A binder to this site on the 5'-nucleotidase of Bdelloidea has to match a chemically mixed surface. Aromatic and aliphatic side chains on the target's helices lie among charged groups, with a strand and polar loops alongside, so covering the nonpolar parts risks taking water from polar atoms without offering them a new partner.

The target sequence was: MSQYSIIWLDVNSSDLKSSFRNKLVDAQTFTNVDRCLKYIRSHSNESIYLIVSGSLAKEIVPEIYEFSNLIQIFLFCGSVSNYAEWAMDYRDKIMIFDHEDDLLERLWNDLQTTLCEQAEQYLKRADEYKQRALQYKQPCG

The starting design, a helical minibinder of 64 residues, was: DEELIKRLERKPKLYAKALKKMIELRESGKLTPKKEKEYMKALREALSEIEELAEEIEEIEAEQ

A model of the two together, with the target as the first chain:
């Protein structure tokens, strides 16, 4: 796990696009499910954070839910109740939001967690390599 | 080998330090979109370097 992608899949939602353009310019934006799916499949070595409008969520989520590199799905919709029952099948990866600031706050917290975990893993790996190198320098006894 | 171990210890620490700084700025309301872009670029570059180091270790272990 090395890189991450923030993906924004949304058709005809100017309010969500405007907010993300102002607050997180690093997102890859799609209006088409098939193109978004191709992108995710071609970036299997990256941690994927997907922001998706409610109208497109039911099309793409079943196709990507099983991907091990899909970390979190942020569903943005006007009514949480319209999606809550459907989302139960995907509850370990879907969070539903009806306010952009709540979505963005959770996205940042999730990214922070992933980046911190990567740093910890590389520090542990460095220590493991050091210990193995020291073992090769030990005299046989 | 010693230089590789030194880089393995240093690079993840620099990554963690930059990440902590970005988080501090965000929590204090001082993380502008421009600074956010700069920090994210630096974090991505550091992560790429750490990944290259991990690949070098794997190659060394495979040759032994």

All structures and effects described here were computed, and none was measured in the laboratory. In each round, a mutation was made in the best design so far, called the reference, and judged against it.

## Round 1: R44V

R44, on the binder's second helix, hydrogen-bonded with target Q3 and the Y4 backbone, lay against Y4 and formed a salt bridge with D26. Valine in its place was predicted to be deleterious and was not kept. The variant could not be placed reliably on the target, so the loss of arginine's reach and charge was only an inferred cause.

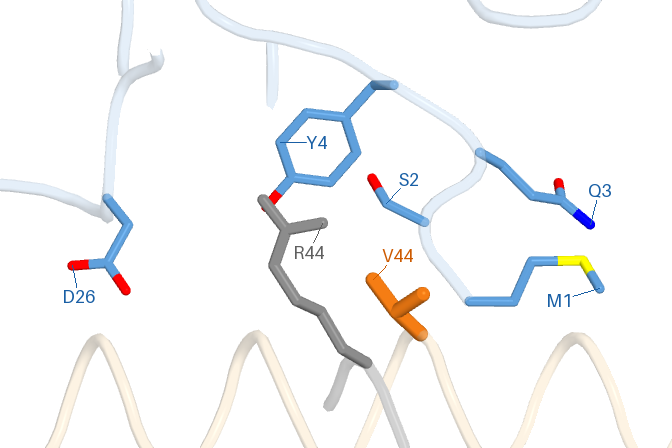
R44V near target Q3, Y4 and D26, with the old side chain in gray, the new one in orange and target residues in blue. Dashes in these pictures mark polar contacts in a single prediction; the description keeps to bonds found in a majority of the models.

## Round 2: A54F

Farther along the second helix, A54 only grazed target R125. The mutation to phenylalanine was predicted to be strongly beneficial, and this variant became the reference. The ring rested against target Y122, R125 and A126, probably filling space that a methyl group had left open.

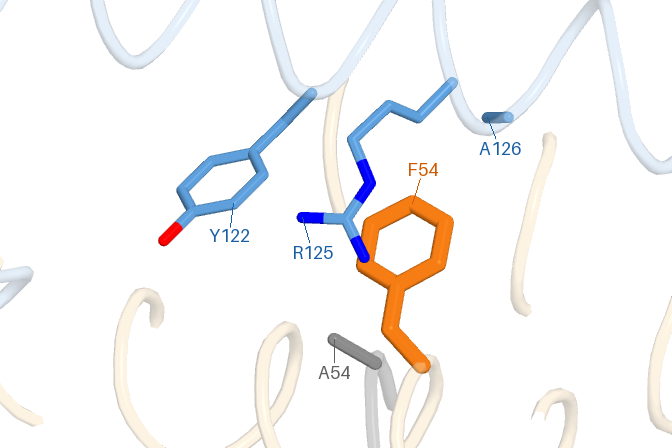
A54F with target Y122, R125 and A126.

## Round 3: E2D

E2, at the start of the binder's first helix, made marginal contact with target K137. Shortening it to aspartate was predicted to be neutral, and the reference stood. D2 had no persistent partner, which suggested that the original contact had contributed little.

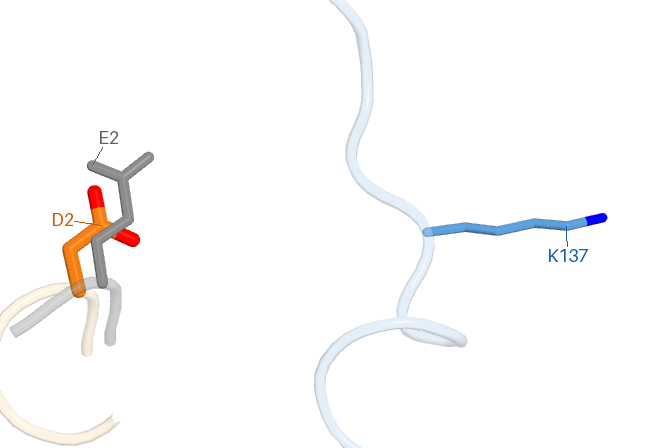
E2D beside target K137.

## Round 4: R44L

Leucine was next substituted for binder R44, the partner of target Q3, Y4 and D26. The predicted effect was strongly deleterious, so arginine stayed. No dependable binding geometry emerged. Leucine cannot form a salt bridge, a plausible cause, although this did not explain why the penalty was so large.

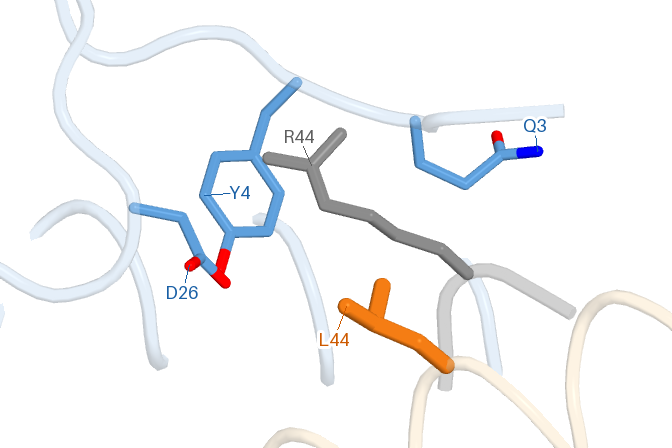
R44L with target Q3, Y4 and D26.

## Round 5: R26V

In the reference, R26 of the first helix lay against target W108. Its mutation to valine was predicted to be highly deleterious and was discarded. The modelled complex was too uncertain to assign contacts, but a short, branched side chain might both fall short of the indole and suit the helix less well.

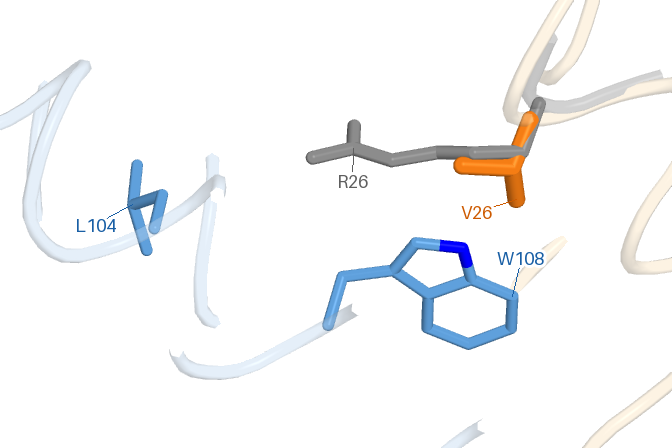
R26V near target L104 and W108.

## Round 6: M40L

Binder M40, which touched target Y4 from the second helix, was changed to leucine. The prediction was neutral, and methionine was retained. L40 contacted target D26 instead, while binder F54 gained contact with target Y129. One nonpolar side chain apparently served about as well as the other.

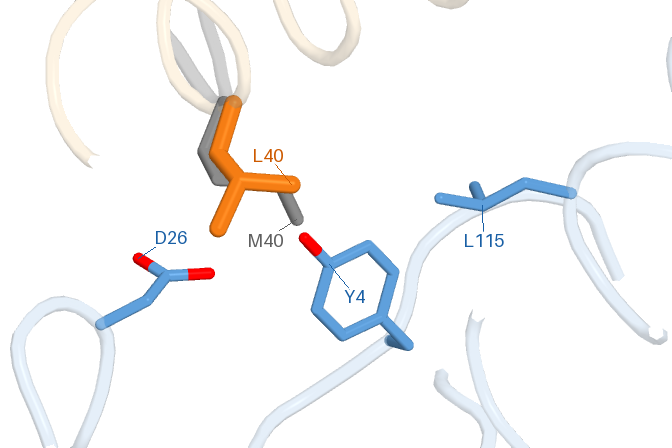
M40L among target Y4, D26 and L115.

## Round 7: F54I

Isoleucine replaced binder F54, whose ring covered target Y122, R125 and A126. This was predicted to be neutral, leaving phenylalanine in the reference. I54 met target Y122, R125 and Y129; elsewhere, binder I5 reached target K130 and binder E58 hydrogen-bonded to target Y129. Nonpolar bulk therefore seemed to matter more than aromaticity.

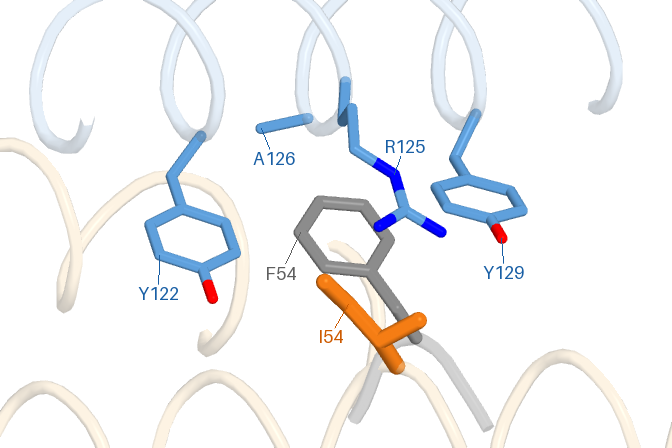
F54I with target Y122, R125, A126 and Y129.

## Round 8: R44Y

Binder R44, with its hydrogen bonds to target Q3 and Y4 and its salt bridge to D26, was mutated to tyrosine. Predicted to be deleterious, the change was not adopted. Y44 still touched Q3 and Y4 but made none of those polar bonds, and binder E36 lost contact with target V25. Packing alone appeared to be a poor substitute.

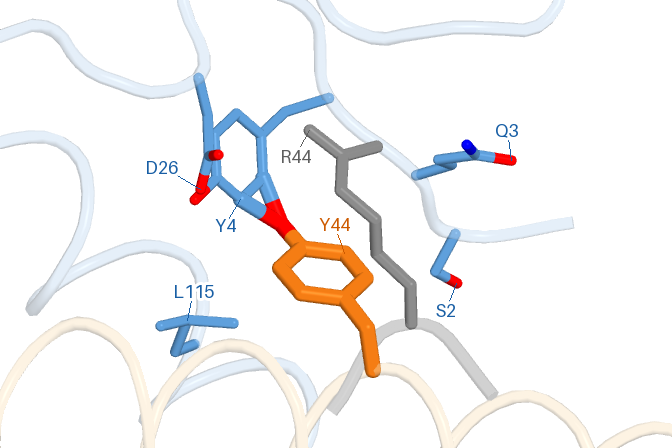
R44Y near target Q3, Y4 and D26.

## Round 9: E61K

Near the end of the second helix, E61 touched target Y129 and paired with R132. Reversing its charge with lysine was predicted to be neutral, and the reference was unchanged. K61 sat near the likewise positive R132, and the salt bridge from binder E58 to target R125 disappeared. The contacts did not explain this tolerance, though water may screen such peripheral charges.

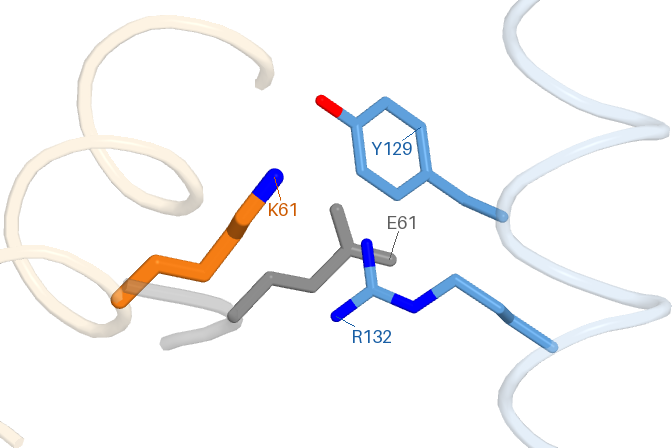
E61K beside target Y129 and R132.

## Round 10: F54M

Binder F54, lying on target Y122, R125 and A126, was exchanged for methionine. The exchange was predicted to be deleterious and was dropped. M54 retained only R125. Phenylalanine and isoleucine both reached Y122, whereas alanine and methionine did not, suggesting that bulk helped when it was shaped to cover that ring.

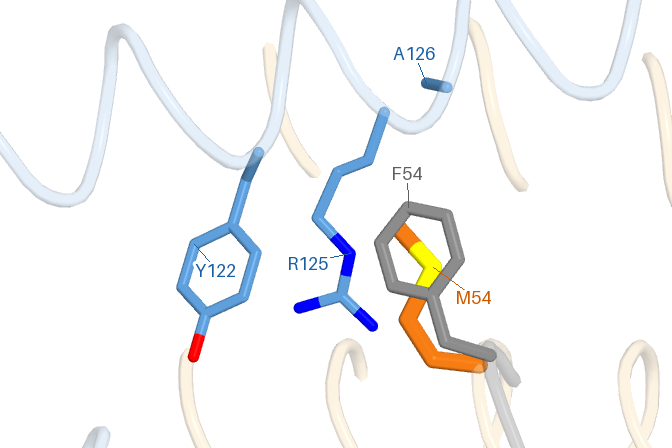
F54M with target Y122, R125 and A126.

## Round 11: E51D

E51 of the second helix touched target S2 and hydrogen-bonded to it. Aspartate here gave a neutral prediction and was not carried forward. D51 contacted target M1 and hydrogen-bonded to Y122, so one polar interaction may have compensated for another.

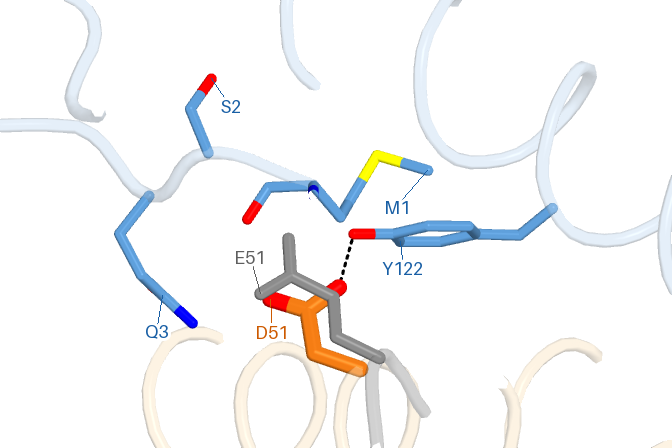
E51D among target M1, S2, Q3 and Y122.

## Round 12: L47A

L47, in the middle of the second helix, rested on target Y122. Trimming it to alanine was predicted to be strongly beneficial, making A54F+L47A the reference. A47 still touched Y122, which binder Y15 and E51 now also contacted. Binder M40 gained target L115, while binder E61 left target Y129. The smaller side chain probably let both helices settle more closely around Y122.

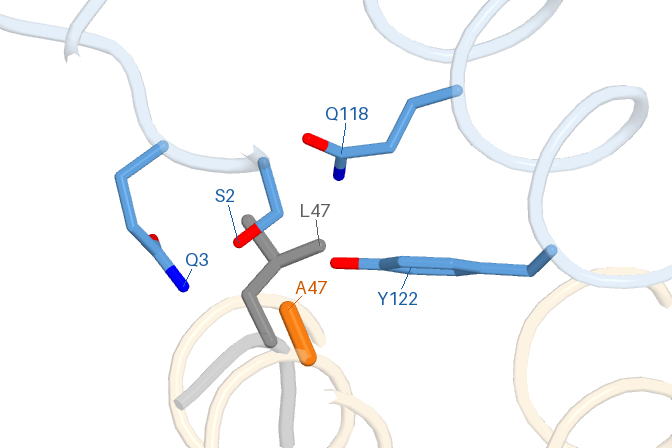
L47A with target S2, Q3, Q118 and Y122.

## Round 13: R44P

Binder R44 now lay on target Y4, hydrogen-bonded to its backbone and paired with D26. Proline at this position was predicted to be deleterious and was rejected. P44 scarcely reached Y4, and binder M40 lost target L115. New hydrogen bonds, from binder R26 to target N109 and Q112 and from binder E36 to target W108, apparently could not offset the missing arginine. Proline may also have strained the helix.

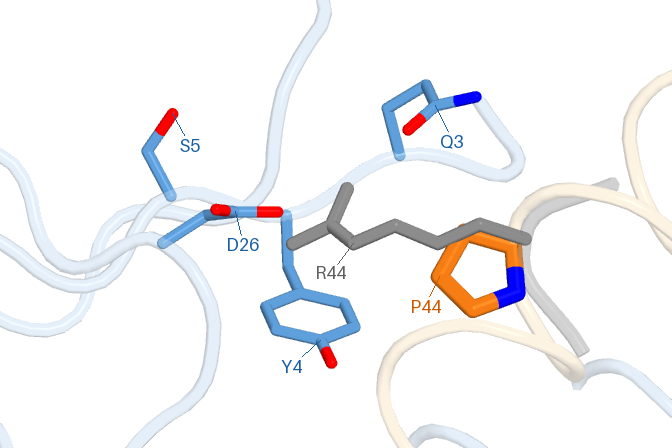
R44P near target Q3, Y4, S5 and D26.

## Round 14: A16F

On the first helix, A16 only brushed target A119 and L123. Enlarging it to phenylalanine had a neutral predicted effect, so alanine remained. F16 made fuller contact with both residues, but the added packing brought no evident advantage, for reasons the contacts did not reveal.

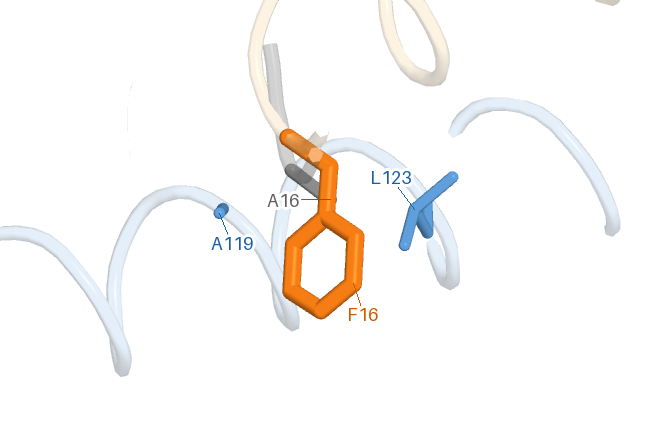
A16F beside target A119 and L123.

## Round 15: Y15F

The neighbouring binder residue, Y15, contacted target Q118, A119 and Y122, with a hydrogen bond to Q118. Removal of its hydroxyl was predicted to be neutral, and the reference kept tyrosine. F15 preserved the packing without the hydrogen bond, implying that the ring was the more useful part.

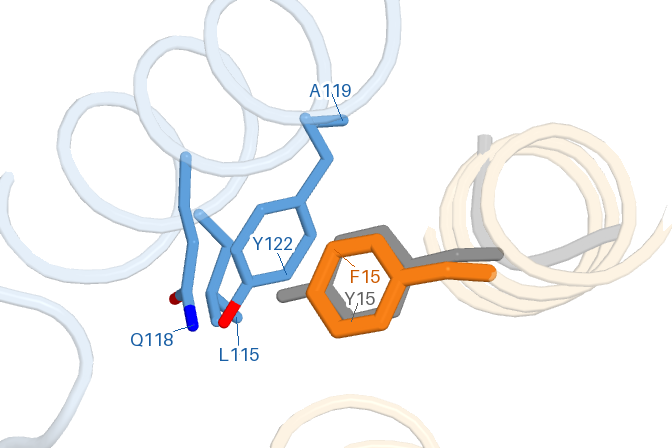
Y15F with target L115, Q118, A119 and Y122.

## Round 16: E61P

Proline was introduced at binder E61, which still formed a salt bridge with target R132. The mutation was predicted to be neutral and was not retained. P61 made no lasting contact, while binder E51 gained a salt bridge to target R125. As with lysine, the pairing with R132 seemed dispensable, and a proline so near the terminus probably disturbed little of the helix.

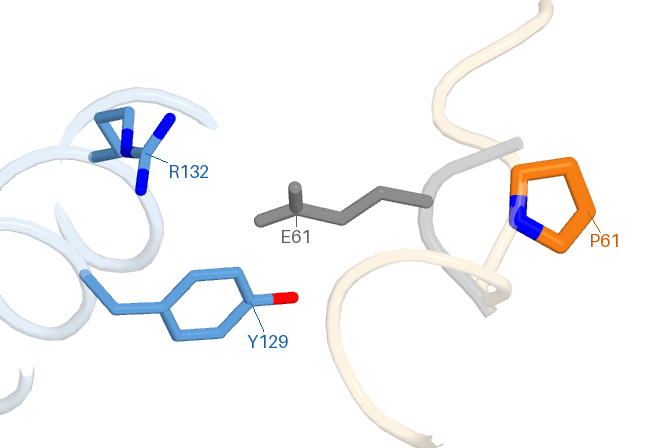
E61P near target Y129 and R132.

## Round 17: M40K

Binder M40, by now in contact with target Y4, V25 and L115, was mutated to lysine. This was predicted to be beneficial, and A54F+L47A+M40K became the reference. K40 lay against target D26 and formed a salt bridge with it, and binder R44 regained its backbone hydrogen bond to target Q3. Since leucine had reached D26 without benefit in an earlier reference, the positive charge was the likely source of the gain.

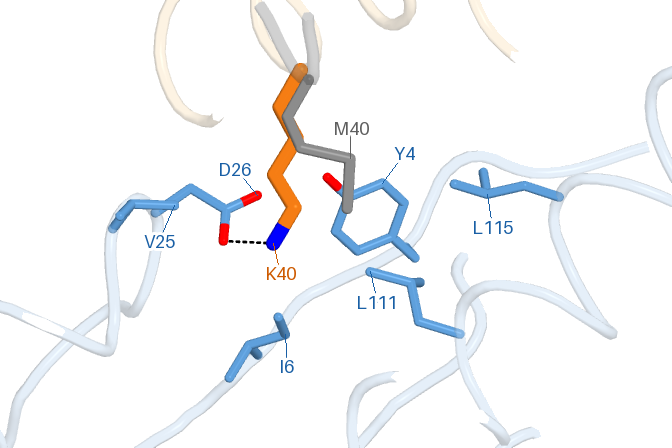
M40K among target Y4, V25, D26 and L115.

## Round 18: K40Y

Tyrosine then took the place of binder K40, the ionic partner of target D26. A deleterious effect was predicted, and lysine was kept. Y40 touched target V25 and D26 without a salt bridge, and target W108 gained contact with binder I23 while losing binder L31. The result supported the inference that charge served this position better than bulk.

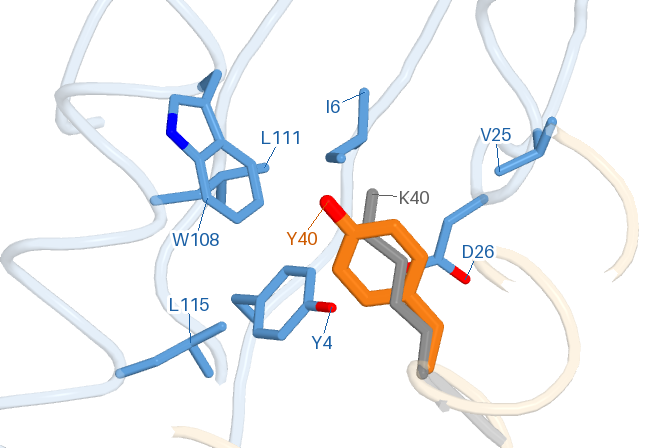
K40Y with target V25, D26, W108 and nearby residues.

## Round 19: L8Y

L8 of the first helix sat against target A126 and Y129. Its mutation to tyrosine was predicted to be neutral, leaving the reference as it was. Y8 contacted target Y129 and K130, and binder E9 came near the similarly negative target D127. The larger residue seemed to relocate the packing without improving it.

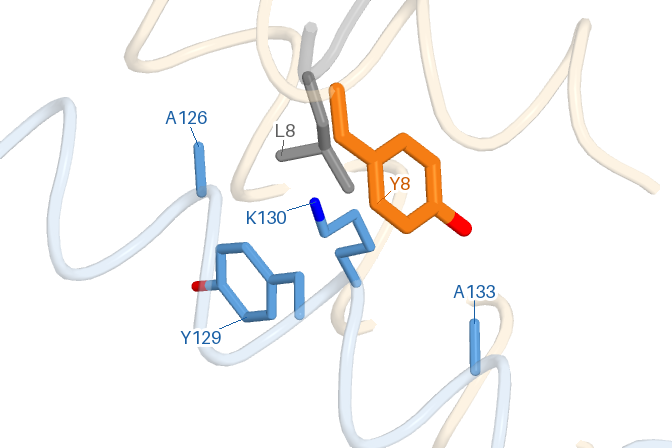
L8Y near target A126, Y129, K130 and A133.

## The resulting design and the preferences of the site

The best design overall, A54F+L47A+M40K, had the sequence: DEELIKRLERKPKLYAKALKKMIELRESGKLTPKKEKEYKKALREAASEIEELFEEIEEIEAEQ

It ranked far above the starting design in the predictions, and its interface was modelled with confidence.

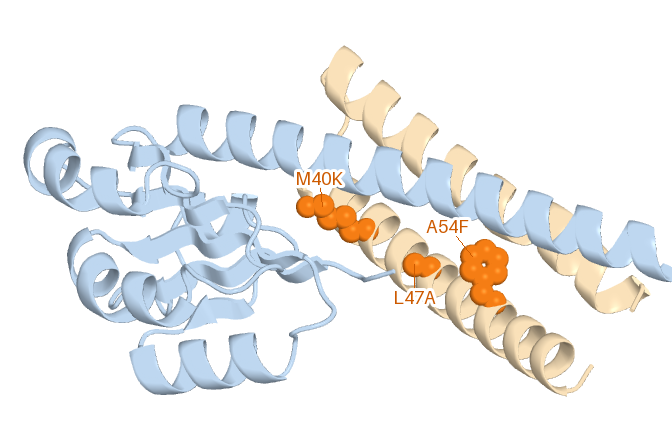
The whole final complex, with the target in pale blue, the binder in pale orange and the side chains changed by A54F+L47A+M40K as orange spheres.

The predictions favored a close fit around target Y122, with a small residue at binder position 47 and phenylalanine or isoleucine at 54, where the side chain also met target R125 and Y129. A ring at binder position 15 served with or without its hydroxyl. Facing target D26, they favored positive charge, supplied by lysine at binder position 40 and by arginine at 44, which also bonded to target Q3 and Y4. Arginine was preferred to valine at binder position 26, where in the final model it lay on target W108 and paired with E105.

Binder positions 2, 8, 16, 51 and 61 tolerated the mutations tried but gained nothing from them. The choices to avoid in the binder, on these predictions, were uncharged replacements for R44, valine at 26, tyrosine in place of K40, the bulk of leucine at 47, and alanine or methionine at 54.